Student: The target is the ImmA/IrrE family metallo-endopeptidase from Dielma fastidiosa: MKFKDIINTVLELDCFDAYCLADRLGIDLVYDNDMLQNEPAKLVCLPKHTMLYLNETLGTEEEYLIYHEIGHYVLHSDQGINKLFNNRRLEYEANMFASLCLVHADLTADYYSMYLISKGVPQKIALDFHEAIYQYKQTELFGDCWKILEC

The starting minibinder is: RKEFSAEELIDIAPDIVEFLFDEIDEVEKENPDGSISERELEAFAEIAQALQRQVDSAKDNKSSEESFAALLRAAVQLLFSFLDAIDAAQ

Predicted starting complex, target first:
Amino acid sequence: MKFKDIINTVLELDCFDAYCLADRLGIDLVYDNDMLQNEPAKLVCLPKHTMLYLNETLGTEEEYLIYHEIGHYVLHSDQGINKLFNNRRLEYEANMFASLCLVHADLTADYYSMYLISKGVPQKIALDFHEAIYQYKQTELFGDCWKILEC
Amino acid sequence: RKEFSAEELIDIAPDIVEFLFDEIDEVEKENPDGSISERELEAFAEIAQALQRQVDSAKDNKSSEESFAALLRAAVQLLFSFLDAIDAAQ
């Protein structure tokens, strides 16, 4: 899936709040430390119920983690969400989805990494998002210049 | 934060058990030689059957919401243990 496709998905969801988006999608948030052991979050998709288990002691990173799991729910439903083991591409896509949600798909900013890190996004992911936005903006800028020259 | 209704508490645990039976059956059909042992799958199936019997008994006895909440918790623990076992076998 291309980064542009993830942007379009986030825009179509018209997202402004992770908790509201989870509710709108029918995802039940269940807080249970013992169930998760050492994991911060775990998404469970059953035919009639979707539950996102969350650690009760999550700090500022809770919103990001909710968006990350929503990313799997929205983008990867055909992959058997309960069995998304060790797939780097699918994790990357969910990370980009969650980062886009946190910045409300506002692509006009010059820099996102410090904001994302302040929201609890791991530094590597914040840098990956910076690179993805940079590459996307370069591609769109070049395409716009070409369209102008055609006129 | 989710607070399950009484109706949800009664229904979620059996849905998890049914999902577990379906997944165990799927794993057995696909290829048991490298993923997880037949012995482990059999153990998960036996625990799921015991849990189903407990859910059925709780329904028949019109047990409290607290009893169904405990059954839901047990069902989710079993599901997570099963998924962890599949992941470890990959």

Tutor: Every structure and outcome here comes from prediction, with nothing measured in an assay.

Student: What does L79F do? The binder's Leu79, in helix 3, only grazes target Val44 and Leu46.

Tutor: Computed binding drops sharply, and no reliable pose emerges. Leucine's sparse contacts don't explain so large a loss.

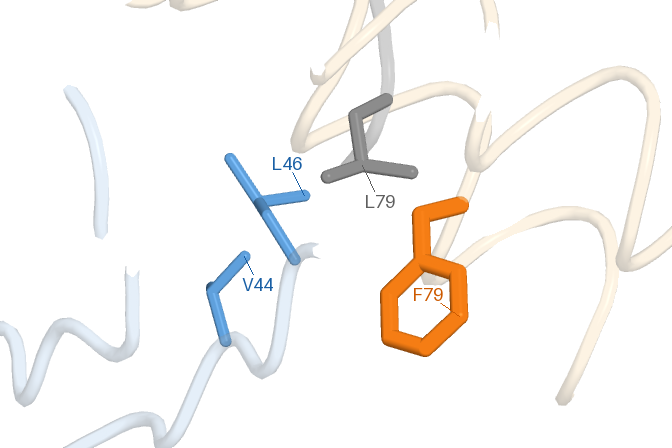
L79F near target Val44 and Leu46, with the old side chain gray, the new one orange and target residues blue. Throughout, dashed lines are the polar contacts of just the one model drawn; the text goes by what most predictions agree on, which may be fewer bonds.

Student: And I86P? Ile86, later in that helix, rests against target Phe85.

Tutor: Again computed binding falls steeply, with no dependable pose. Proline lacks a backbone amide hydrogen and probably disrupts the helix.

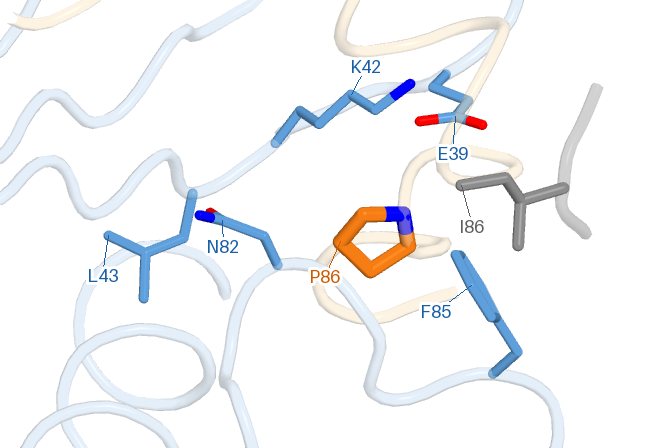
I86P laid onto the earlier design's pose, near target Lys42, Asn82 and Phe85.

Student: Its neighbor Asp87 also lies against target Phe85. What about D87G?

Tutor: Computed binding holds about level, so the baseline stays. Glycine hardly reaches Phe85, while binder Ile86 picks up target Lys83. The aspartate seems dispensable.

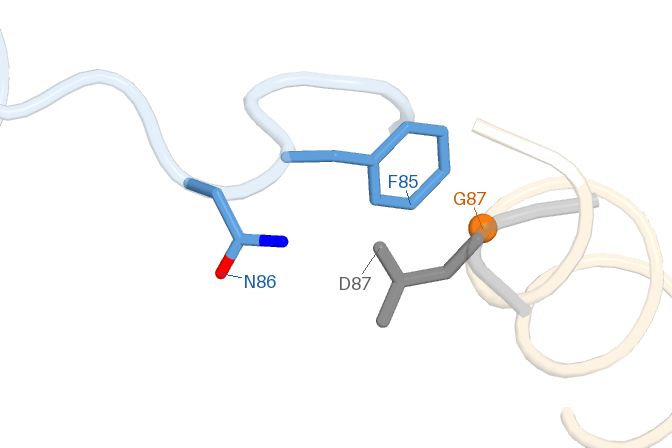
D87G beside target Phe85 and Asn86.

Student: How does V76I/L83A fare? In helix 3, Val76 packs against target Met35 and Tyr53, and Leu83 against Asn82.

Tutor: Computed binding goes down. Ile76 keeps valine's partners, Ala83 merely brushes target Leu84 and Phe85, and binder Glu23 loses its salt bridge to target Lys83. Either edit could be responsible.

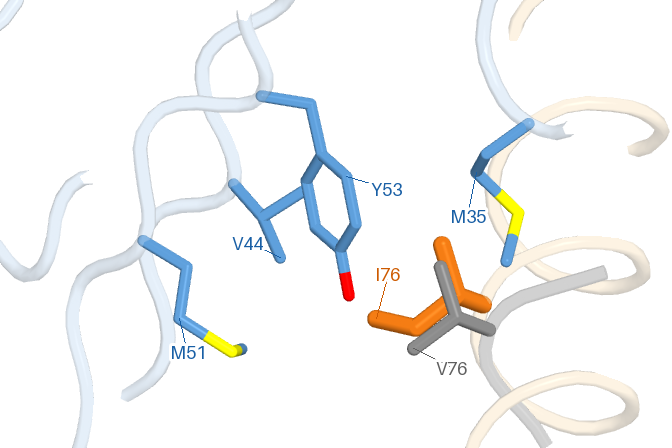
V76I among target Met35, Val44, Met51 and Tyr53.

Student: Arg73, also in helix 3, forms salt bridges with target Asp32 and Asp34 and leans on Met35. What happens with R73L?

Tutor: There is a large fall in computed binding, and the binder's placement becomes uncertain. Leucine cannot pair with those aspartates, which likely contributes.

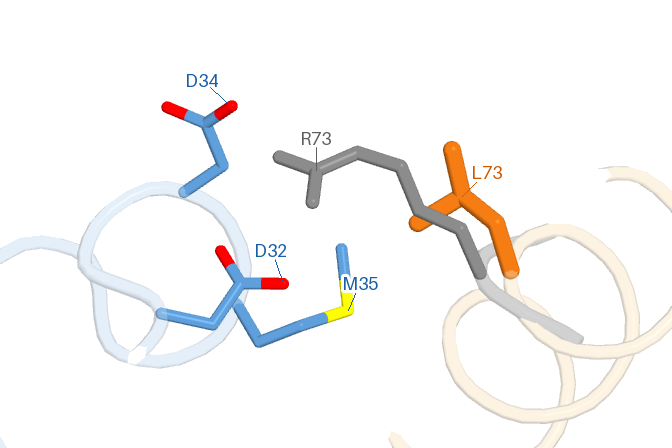
R73L facing target Asp32, Asp34 and Met35.

Student: What about F4Y/R73K? It changes that arginine along with Phe4, which sits in the opening loop against target Val30 and Met51.

Tutor: Computed binding is essentially unchanged, and neither edit is kept. Tyr4 retains Val30 and trades Met51 for packing and a hydrogen bond with target Asp28. Lys73 still pairs with Asp32 and touches Met35, so keeping the positive charge may be enough.

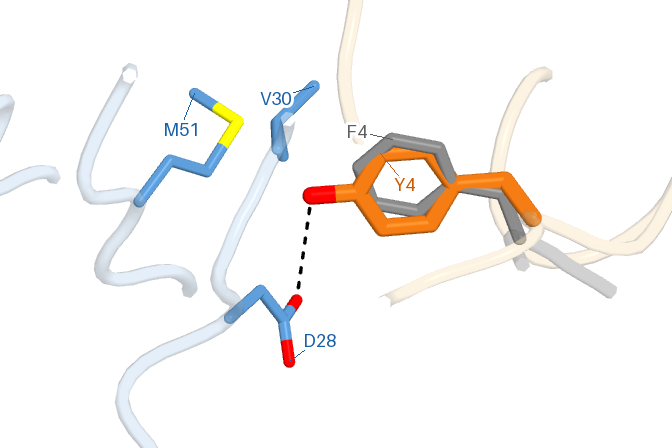
F4Y near target Asp28, Val30 and Met51.

Student: Phe80, in helix 3, contacts target Met35, Lys42, Val44 and Tyr53. What does F80W do?

Tutor: Computed binding goes up, and this variant becomes the baseline. Trp80 keeps all four partners, and its broader ring plausibly covers this largely nonpolar patch more fully. Elsewhere, binder Asp15 gains packing on target His49. Binder Asp84 loses its salt bridge to Lys42, but it and binder Glu8 also shed close approaches to acidic target residues.

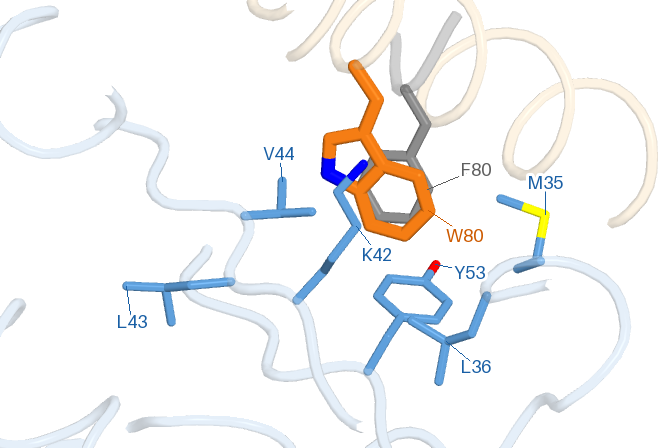
F80W amid target Met35, Lys42, Val44 and Tyr53.

Student: With Trp80 in place, what about L72W/V76F? Leu72 in helix 3 skims target Tyr53, and Val76 sits against Met35 and Tyr53.

Tutor: Computed binding plunges, leaving no trustworthy pose. Two larger rings may crowd the surface near Trp80, though their effects can't be separated.

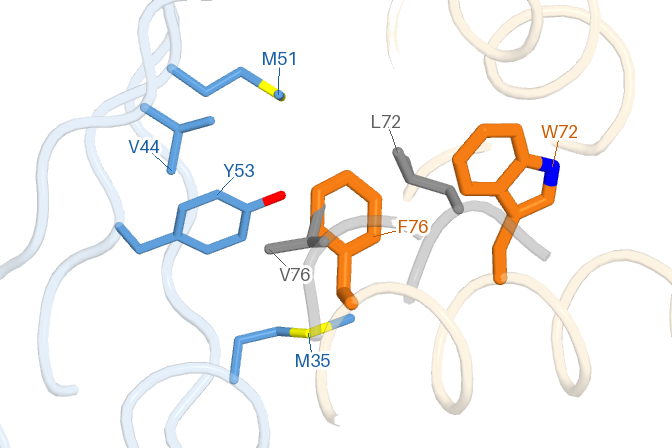
L72W/V76F near target Met35, Val44, Met51 and Tyr53.

Student: In helix 1, Ile12 packs against target His49 and Met51. How does I12V do?

Tutor: It lowers computed binding. Valine reaches both residues too, but with one carbon fewer it probably fills the space less snugly.

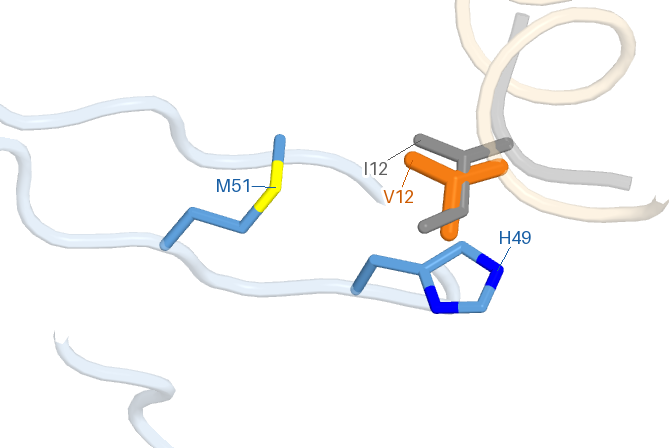
I12V against target His49 and Met51.

Student: And Q77A/D84R, in helix 3? Gln77 touches target Met35, while Asp84 now has only marginal contact with Lys42.

Tutor: Computed binding goes far down, and the pose is unresolved. Alanine may give up packing on Met35, and arginine may repel Lys42, but neither is tested alone.

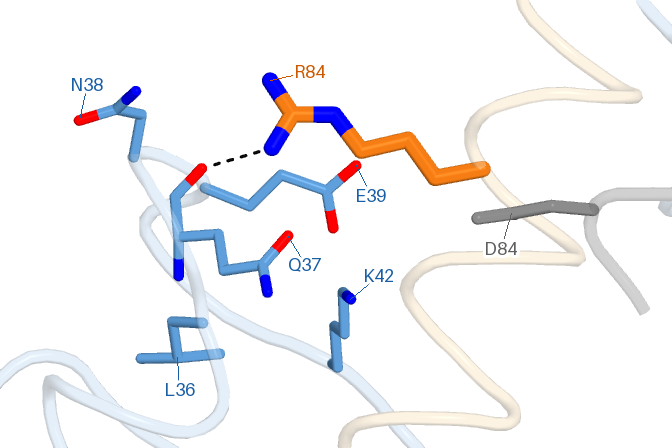
D84R near target Leu36, Glu39 and Lys42.

Student: What comes of D15S/L79V? Asp15, in helix 1, hydrogen-bonds to and packs against target His49, and Leu79 grazes Val44 and Leu46.

Tutor: The pair sends computed binding down. Ser15 scarcely meets His49, Val79 has no lasting target contact, and binder Ile12 loses target Met51. Both shorter side chains reach less of the target, so either could matter.

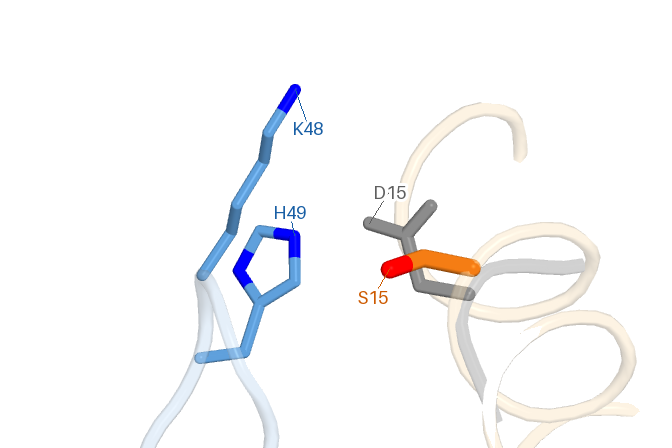
D15S beside target Lys48 and His49.

Student: In this baseline, Arg73 pairs with target Asp32 and packs against Met35. What about R73Q?

Tutor: Computed binding declines. Gln73 keeps Met35 but loses the salt bridge. Together with the leucine and lysine variants, this suggests the position needs a positive charge.

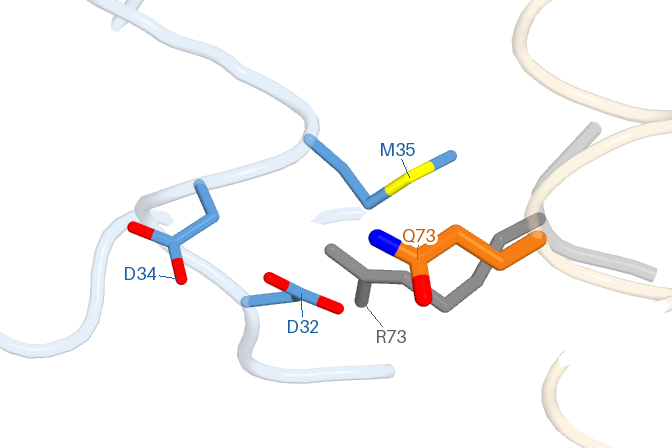
R73Q near target Asp32, Asp34 and Met35.

Student: Gln90, in the loop ending the binder, has no persistent target contact. What does Q90E do?

Tutor: Down goes computed binding. Glutamate makes no stable contact either, so the contacts offer no explanation.

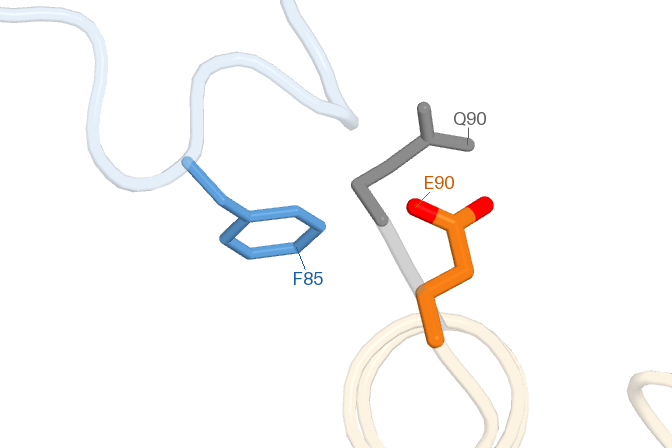
Q90E with target Phe85.

Student: And Q90I, putting a nonpolar side chain at that same free end?

Tutor: Computed binding falls here too. Isoleucine finds no regular partner, and the cause is again unclear.

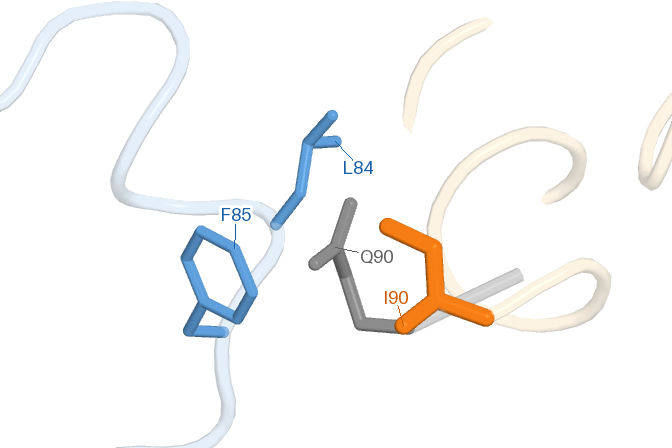
Q90I with target Leu84 and Phe85.

Student: What about D15W/Q90I, changing both that free glutamine and the aspartate that hydrogen-bonds to target His49?

Tutor: Computed binding drops a long way, with no credible pose. Q90I alone costs less, so D15W probably adds to the damage, perhaps by replacing the hydrogen-bonding carboxylate with a bulky ring.

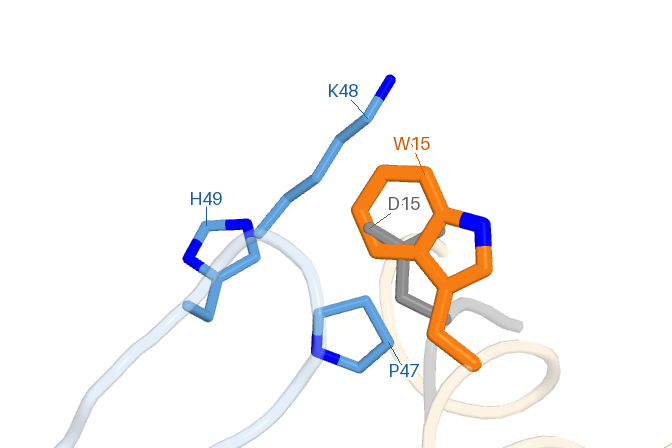
D15W near target Pro47, Lys48 and His49.

Student: How does L79Y/L83A fare? Leu79 lightly touches target Val44 and Leu46, and Leu83 now just brushes target Ile81 and Leu84.

Tutor: Computed binding rises, making this the new baseline. Tyr79 packs against target Val44, Leu46 and Ile81 and hydrogen-bonds to the backbone of Cys45. Binder Ala83 and Phe82 both settle against Ile81, and Trp80 gains a hydrogen bond to the backbone of target Leu43.

Tyrosine offers a hydroxyl that phenylalanine lacks, and alanine may make room for the ring. Neither edit is isolated, though, and the earlier L79F variant also lacked Trp80, so the credit stays with the pair.

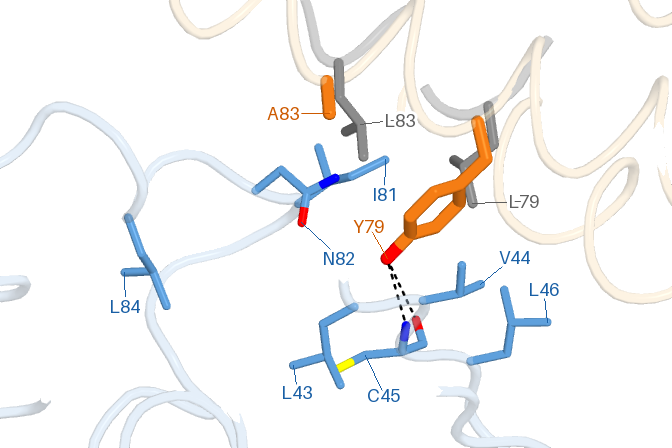
L79Y/L83A among target Leu43, Val44, Cys45, Leu46 and Ile81.

Student: Which design is best overall?

Tutor: The one carrying L79Y/F80W/L83A, which has a confidently predicted interface and computed binding far above the start: RKEFSAEELIDIAPDIVEFLFDEIDEVEKENPDGSISERELEAFAEIAQALQRQVDSAKDNKSSEESFAALLRAAVQLYWSFADAIDAAQ

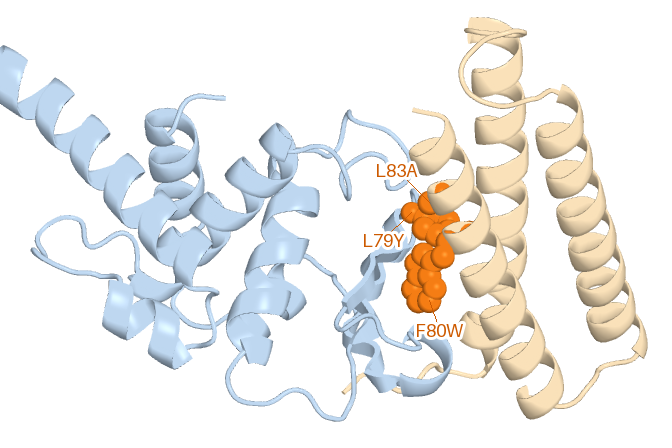
The whole final complex, with the target pale blue, the binder pale orange and side chains that differ from the start as orange spheres.

Student: So what does this target want from a binder?

Tutor: The predictions favor a helix that covers target Met35, Val44, Leu46, Tyr53 and Ile81 with nonpolar surface. On the binder, that means tryptophan at 80 and tyrosine at 79 paired with a small alanine at 83, both rings also hydrogen-bonding to the backbone of a target strand. Val76 and Gln77 sit against Met35, and position 73 favors a positive side chain facing target Asp32.

In helix 1, the predictions favor Ile12 against target His49 and Met51, with Asp15 hydrogen-bonding to His49. Binder Ile16 and Phe19 cover target Leu46, while Lys2 pairs with target Asp28 and Phe4 packs against Val30 and Met51, although only Phe4 among these four is varied.

They disfavor neutralizing position 73, shortening Ile12, placing proline at 86, phenylalanine alone at 79, and glutamate or isoleucine at 90. Tryptophan at 15, large rings at both 72 and 76, and Q77A/D84R also look unfavorable, though that evidence comes from paired edits.